Interviewer: A phenylalanine stands out near the start of the target chain, just after an aspartate. What protein is this, and what faces it?

Designer: It is a Roadblock/LAMTOR2 domain-containing protein, and the binder is a nanobody. All structures and outcomes here are computed, with changes in binding reflecting how a model judges each predicted interface.

Interviewer: The target sequence is: MRETLIDFNDRLKRGVERVPGAVGGSLVGLDGIEIASYDTGEIDTAVMDAELASALSSALRSSNGMGAGRVQELILTSDGMTAVARTIGSEFFVCVLLRGDYSLGLARIEALRMGKEFEDSLI

The starting nanobody, numbered sequentially rather than by an antibody scheme, is: EVQLQASGGGLVQAGGSLRLSCAASRSISDFLRTGWYRQAPGKQRELVASITDDGTINYPDSVKGRFAISRDNAENTVYLQMNSLKPEDTAVYYCNTIIKNTGAFWGQGTQVTVSS

Predicted structure:
Amino acid sequence: MRETLIDFNDRLKRGVERVPGAVGGSLVGLDGIEIASYDTGEIDTAVMDAELASALSSALRSSNGMGAGRVQELILTSDGMTAVARTIGSEFFVCVLLRGDYSLGLARIEALRMGKEFEDSLI
Amino acid sequence: EVQLQASGGGLVQAGGSLRLSCAASRSISDFLRTGWYRQAPGKQRELVASITDDGTINYPDSVKGRFAISRDNAENTVYLQMNSLKPEDTAVYYCNTIIKNTGAFWGQGTQVTVSS
């Protein structure tokens, strides 16, 4: 058997449910294609995922230009939402979207865990 | 749930061509993204071509202009045409696909060996 199958939506659902304040989670290509998502009904993940892919791609180019190595994590904190995105190999990222009273630390830990699990399926 | 079979590998001299086939156990119209990857001994698996459900195609610079991915929905098969092969293209080639929300599925590899 090749790699163990993982249900992407179910894993995202479990991640969102474990993190206080999480309203969505996504597995996304750096090309902006949403591979899988789960949300609590409060947001449209597709729009956010496309914008995060653009931002992360820009960060990857900038970090390469600075000689800083590959970006592992991007956190965007804005008035209405915080996003935690963690890269998976060269082609993908996982993100957690947060609102209200949330734990950034738990969101970062969960994004890391999901990232490692998704990596086993994707690469 | 999805089974993929990569085939068409073999031994070829530098400058030659091969066509790889990735046959699917179900309709490839359900595939969000299908990719060809390769892995040489001691190296990480790397993307060599991808095609999305809307037909968007990507190649890394190392194979651009030499490799071409295509699909045949009627035959449930995705192809990789490899031209102007170099010894550096020697690797096991794998295909995979992504089904939205569900997961990624990998085929067994097919060996491509390019002799000088």

How do they meet?

Designer: The nanobody's CDR3 loop lies against the target's Phe8, Asn9 and the strand from Ile35 to Ser37. CDR1 and CDR2 touch target Ile33, while the framework reaches target Glu91 and both ends of the chain. Each candidate is compared with the parent, the best design so far.

Interviewer: What does Ala104Gly do in CDR3?

Designer: It is predicted to be damaging. Ala104 rests on target Ser121, whereas glycine makes a backbone hydrogen bond there. The pose shifts, the binder's Asn101 rearranges its hydrogen bonds, and its Thr102 loses a backbone bond to target Phe8. The methyl group may help seat the loop.

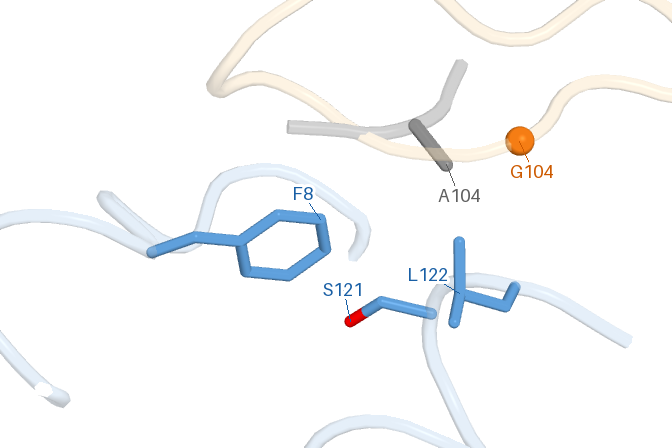
Ala104Gly near target Phe8, Ser121 and Leu122, with the old side chain gray, the new one orange and target residues blue. These views use one predicted model apiece and draw its polar contacts as dashes; only those that persist from model to model count as bonds in the text.

Interviewer: And Ile98Val, in the same loop?

Designer: That candidate is a poorer predicted binder. Ile98 nestles against the target's Ile35, Phe92 and Leu122, but valine, a carbon shorter, only grazes this hydrophobic patch. Despite new hydrogen bonds elsewhere, the binder's Arg33 also loses its salt bridge to target Glu91. Valine probably underfills the space.

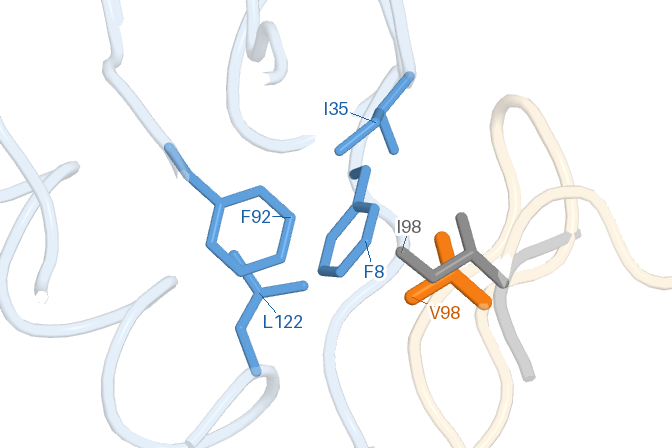
Ile98Val beside target Phe8, Ile35, Phe92 and Leu122.

Interviewer: How does Leu32Arg + Thr102Val + Gly103Pro fare?

Designer: It is predicted to be severely damaging, and no reliable pose emerges. In the parent, CDR1's Leu32 lies on target Ile33 and Ile35, where a charge would seem unwelcome. Proline could also distort CDR3 beside target Phe8, but the effects cannot be separated.

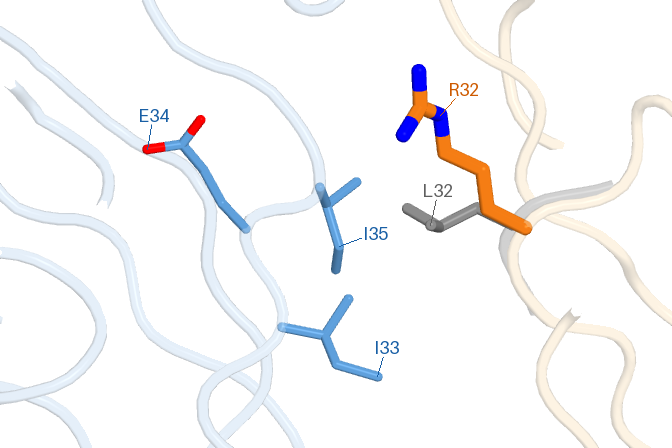
Leu32Arg, overlaid on the parent's pose, near target Ile33, Glu34 and Ile35.

Interviewer: What about Asn101Val?

Designer: The result is a much poorer predicted binder. Asn101 makes backbone bonds with target Asn9 and Ile35, presses on Ala36 and hydrogen-bonds to the backbone of Ser37. Valine retains some backbone pairing but loses the Ala36 and Ser37 contacts, and the binder's Thr102 and Trp106 lose hydrogen bonds too. A polar tip seems to matter here.

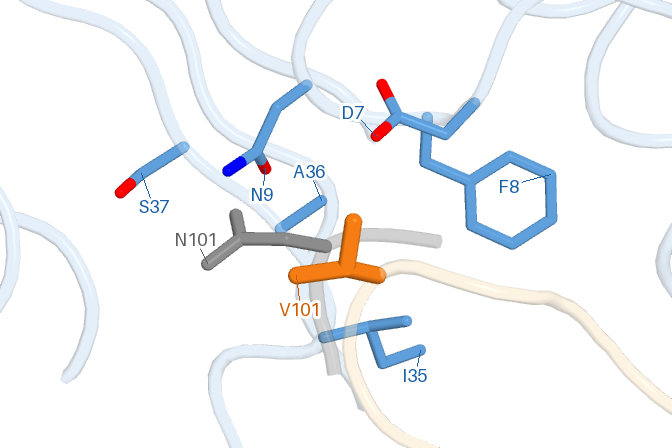
Asn101Val among target Asp7, Phe8, Asn9, Ile35, Ala36 and Ser37.

Interviewer: Take Lys100Arg + Asn101Tyr + Thr102Asp.

Designer: Together they are predicted to be highly damaging, leaving the nanobody without a dependable placement. Tyrosine may be too large for asparagine's niche, and aspartate could repel target Asp7, though neither idea is tested alone.

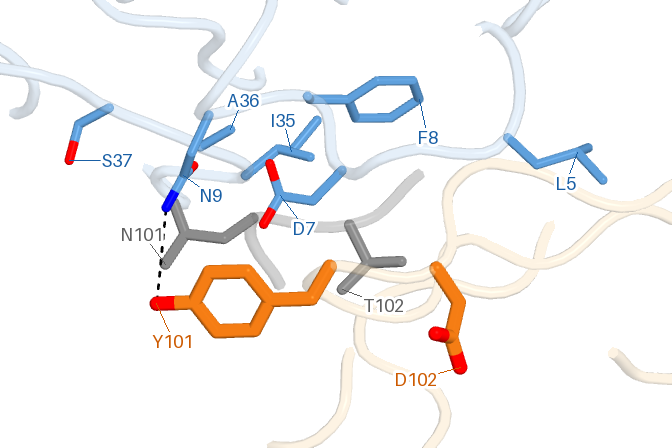
Asn101Tyr and Thr102Asp near target Asp7, Phe8, Asn9 and Ile35.

Interviewer: What happens with Ile98Phe?

Designer: It gives a far poorer predicted binder, with no trustworthy pose. The ring presumably cannot fit where isoleucine meets target Ile35, Phe92 and Leu122. Taken with valine, this suggests a narrow size preference.

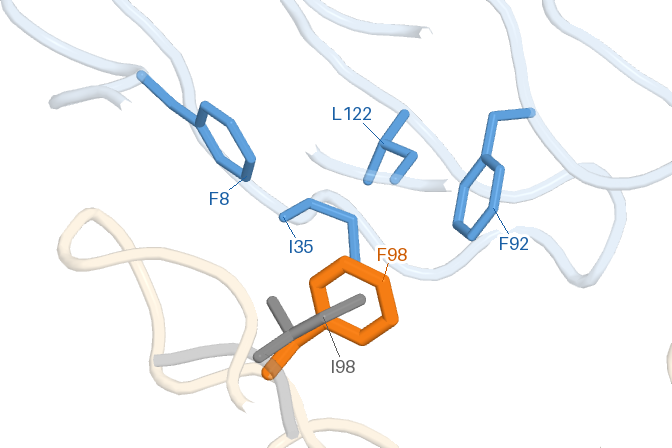
Ile98Phe beside target Phe8, Ile35, Phe92 and Leu122.

Interviewer: And Leu32Arg + Lys100Thr + Phe105Tyr?

Designer: The predicted damage is large, and the binding mode is uncertain. In the parent, Lys100 just brushes target Glu34 and Ile35, and Phe105 leans on target Leu5. Arginine again replaces a hydrophobic contact at binder position 32, making it a suspect, but only in company.

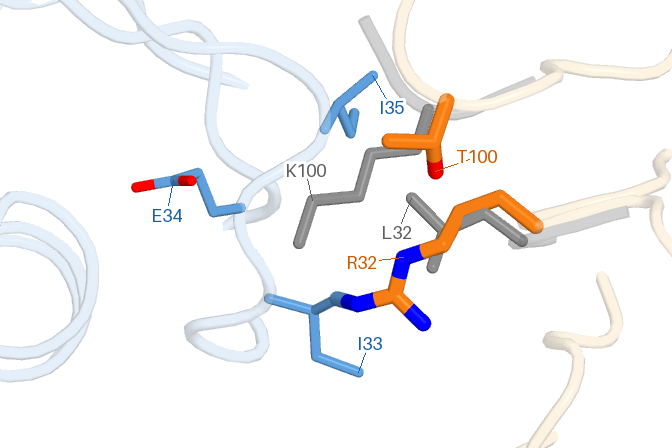
Leu32Arg and Lys100Thr near target Ile33, Glu34 and Ile35.

Interviewer: Where does Leu32Ile + Lys100Arg + Asn101Asp land?

Designer: It is predicted to be tolerated, about level with the parent, which stays. Aspartate, nearly asparagine's shape, preserves its contacts, including the bond to target Ser37, and adds backbone pairing with Phe8. Arg100 bonds to the backbone of target Glu34, while Ile32 keeps target Ile35 but leaves Ile33. Gains and losses may cancel.

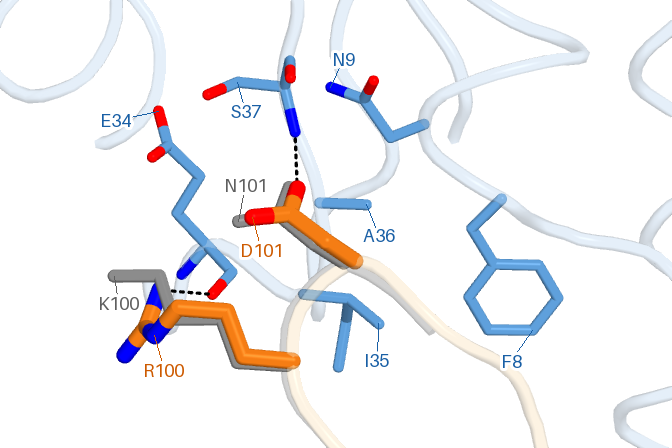
Asn101Asp and Lys100Arg with target Phe8, Asn9, Glu34, Ile35 and Ser37.

Interviewer: What comes of Ala104Met?

Designer: A much poorer predicted binder, for which no convincing complex forms. Alanine sits close against target Ser121, so there is probably little room for a long side chain.

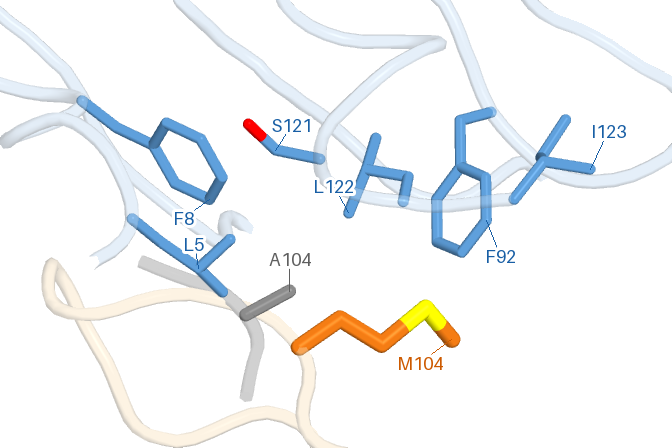
Ala104Met near target Phe8, Phe92, Ser121 and Leu122.

Interviewer: How about Ile57Thr, in CDR2?

Designer: This substitution is predicted to be advantageous, and the candidate becomes the parent. Neither residue touches the target consistently, and the salt bridge from binder Arg33 to target Glu91 disappears. The contacts do not explain the gain.

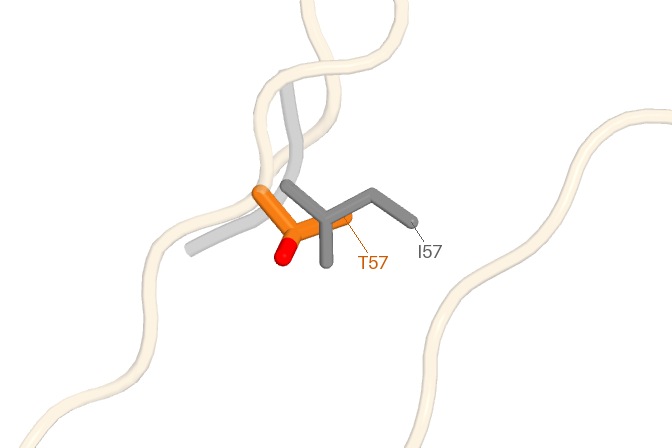
Ile57Thr, with no target residue close enough to be drawn.

Interviewer: On that parent, what does Thr102Met do?

Designer: It is predicted to be very damaging. Threonine's backbone bond with target Phe8 goes, and methionine only skims the target from Leu5 to Phe8. Next door, binder Asn101 loses its hold on target Ala36 and Ser37 and its backbone bond with Asn9. Even a backbone contact evidently can depend on the side chain.

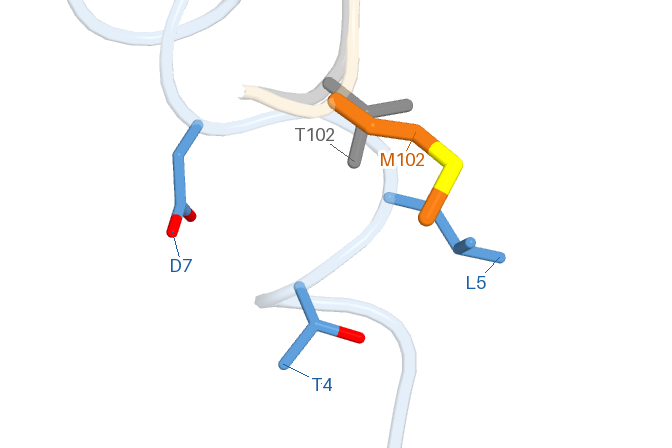
Thr102Met near target Thr4, Leu5 and Asp7.

Interviewer: And Leu32Met + Thr52Val + Gly103Phe?

Designer: That makes a poorer predicted binder. Met32 touches target Ile35 but no longer Ile33, which Val52 contacts just as threonine does. Phe103 gains packing on target Leu5, Ile6 and Asp7, yet binder Asn101 loses target Ala36 and Ser37. The ring might displace the loop, although its part is not isolated.

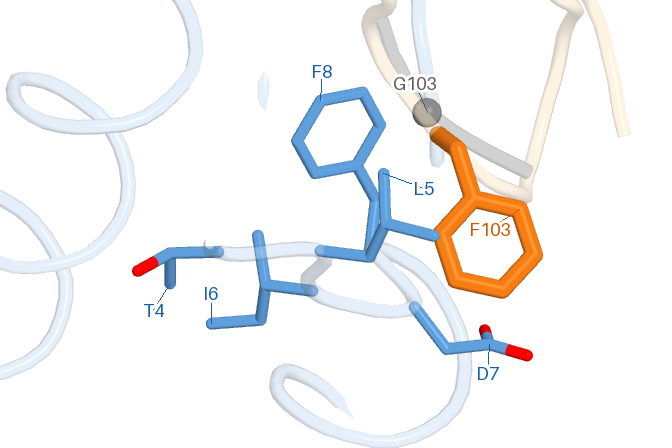
Gly103Phe beside target Thr4, Leu5, Ile6, Asp7 and Phe8.

Interviewer: What about Gly103Ala by itself?

Designer: It is a better predicted binder and takes over as parent. Like glycine, alanine makes only glancing contact with target Phe8, so no new interaction accounts for this. One possibility is that it reduces the loop's flexibility while adding little bulk.

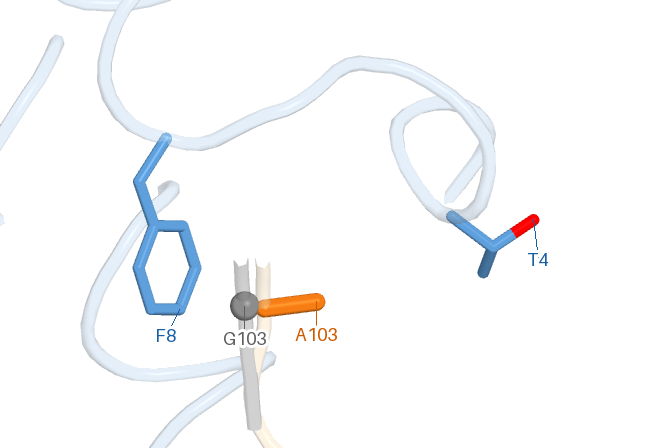
Gly103Ala near target Thr4 and Phe8.

Interviewer: How does Thr52Lys turn out in CDR2?

Designer: It is predicted to be damaging. Lysine trades threonine's packing on target Ile33 for a salt bridge with Asp31. Binder Trp106 gains contact with target Arg2, but binder Arg33 and Tyr37 stop packing on target Phe92 and Glu91, respectively. The new charge pair apparently does not repay the lost fit.

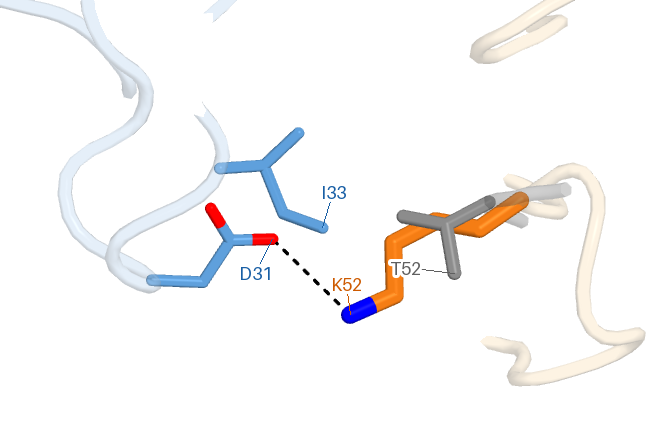
Thr52Lys with target Asp31 and Ile33.

Interviewer: Consider Thr102Ser + Ala103Tyr + Ala104Gly.

Designer: This candidate is a far poorer predicted binder, with no credible pose. It alters the stretch of CDR3 running past target Phe8, adding a ring and removing a methyl group beside it. Both resemble earlier unfavorable changes, but their shares are unknown.

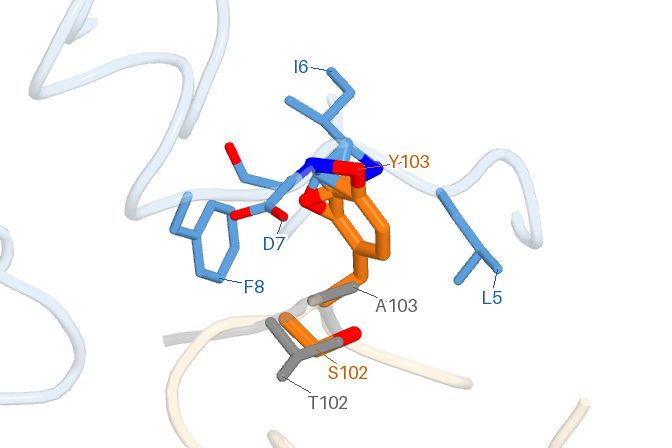
Ala103Tyr and Thr102Ser near target Leu5, Ile6, Asp7 and Phe8.

Interviewer: And Arg33Leu + Asn101Leu + Thr102Tyr?

Designer: Heavy damage is predicted, and the placement becomes unreliable. In this parent, Arg33 forms a salt bridge with target Asp31 and lies against Phe92. Leucine cannot supply that charge, nor asparagine's polar tip at position 101. Any of the substitutions could contribute.

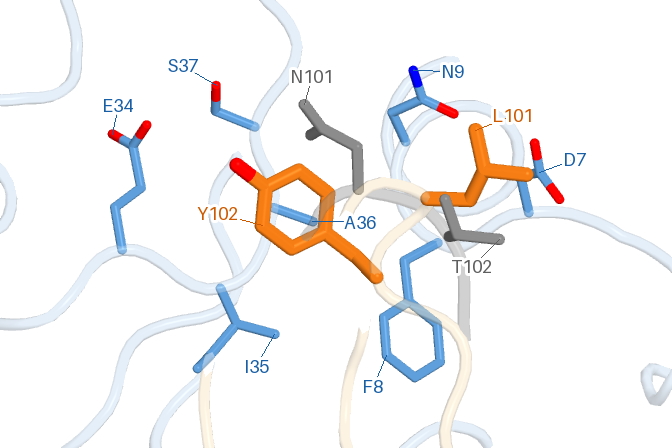
Thr102Tyr and Asn101Leu, overlaid on the parent's pose, near target Asp7, Phe8, Asn9 and Ile35.

Interviewer: What of Ile28Leu + Leu32Ile + Thr102Lys?

Designer: The combination is predicted to be advantageous, and all of it carries forward. Lys102 keeps the backbone bond with target Phe8 and adds a salt bridge to Asp7, while binder Arg33 regains target Glu91. Ile32 retains target Ile33 but not Ile35, and CDR1 position 28 still makes no lasting contact. Lysine's charge, which methionine lacks, is a plausible contributor, but no candidate isolates it.

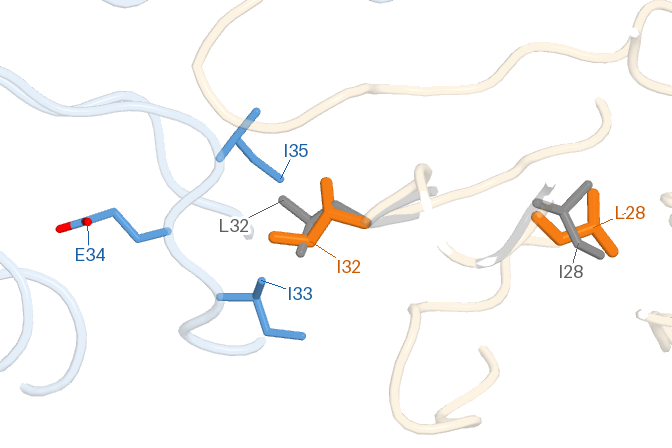
Leu32Ile and Ile28Leu near target Ile33, Glu34 and Ile35.

Interviewer: What does Ala104Gly do in this background?

Designer: Here it is predicted to be severely damaging. Alanine lightly touches target Phe8, Ser121 and Leu122, and glycine no longer reaches Leu122. Binder Trp106 also loses that leucine, though binder Asn96 gains a bond to the backbone of target Ser121. Such modest changes suggest that loop shape may matter too.

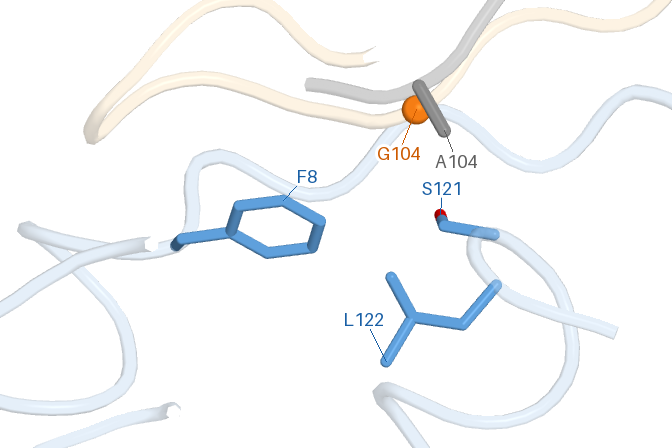
Ala104Gly beside target Phe8, Ser121 and Leu122.

Interviewer: And Asn101Thr?

Designer: It is a much poorer predicted binder, lacking a reliable pose. Threonine is polar, but it branches close to the backbone like valine and is shorter than asparagine. It probably cannot reproduce the fit against target Asn9, Ala36 and Ser37.

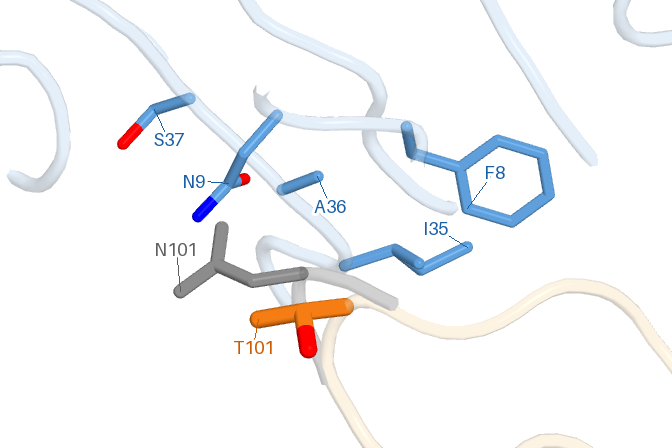
Asn101Thr among target Phe8, Asn9, Ile35, Ala36 and Ser37.

Interviewer: Which design is best overall?

Designer: The one carrying Ile28Leu + Leu32Ile + Ile57Thr + Thr102Lys + Gly103Ala. It is a far better predicted binder than the start, with a confidently modelled interface.

Its sequence is: EVQLQASGGGLVQAGGSLRLSCAASRSLSDFIRTGWYRQAPGKQRELVASITDDGTTNYPDSVKGRFAISRDNAENTVYLQMNSLKPEDTAVYYCNTIIKNKAAFWGQGTQVTVSS

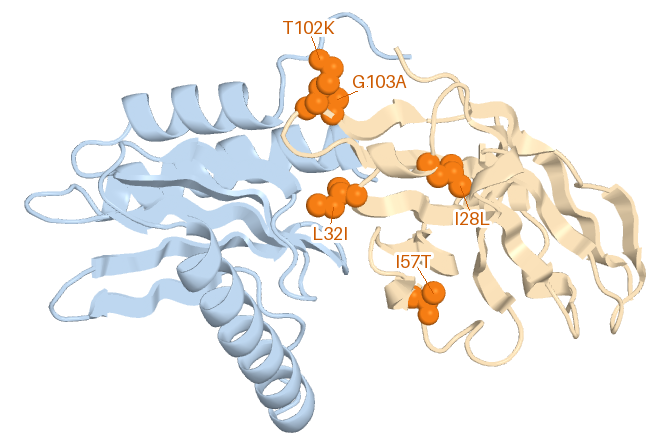
The final complex, with the target pale blue, the binder pale orange and side chains that differ from the start as orange spheres.

Interviewer: So what does this target want from a binder?

Designer: The predictions favor a CDR3 whose backbone pairs with target Phe8, Asn9 and Ile35. Binder position 101 does best with asparagine reaching toward target Ser37, and aspartate is tolerated in one combination. Isoleucine at 98 fits the target's hydrophobic patch, alanine suits both 103 and 104, and lysine at 102 pairs with target Asp7 in the best design.

Around that core, the favored binder has an aliphatic residue at 32 and threonine at 52 against target Ile33, with Arg33 bridging target Asp31 and Glu91. Its framework Tyr37 and Leu47 meet target Glu91, and Trp106 covers the target's C-terminal end. Threonine at 57 is favored for reasons the contacts leave open.

The predictions argue against valine or phenylalanine at binder position 98, valine or threonine at 101, methionine at 102, glycine or methionine at 104 and lysine at 52. Arginine at 32 and rings at 101 to 103 also look unfavorable, though only in combinations. A new contact seems worth little if it unseats those already holding the nanobody in place.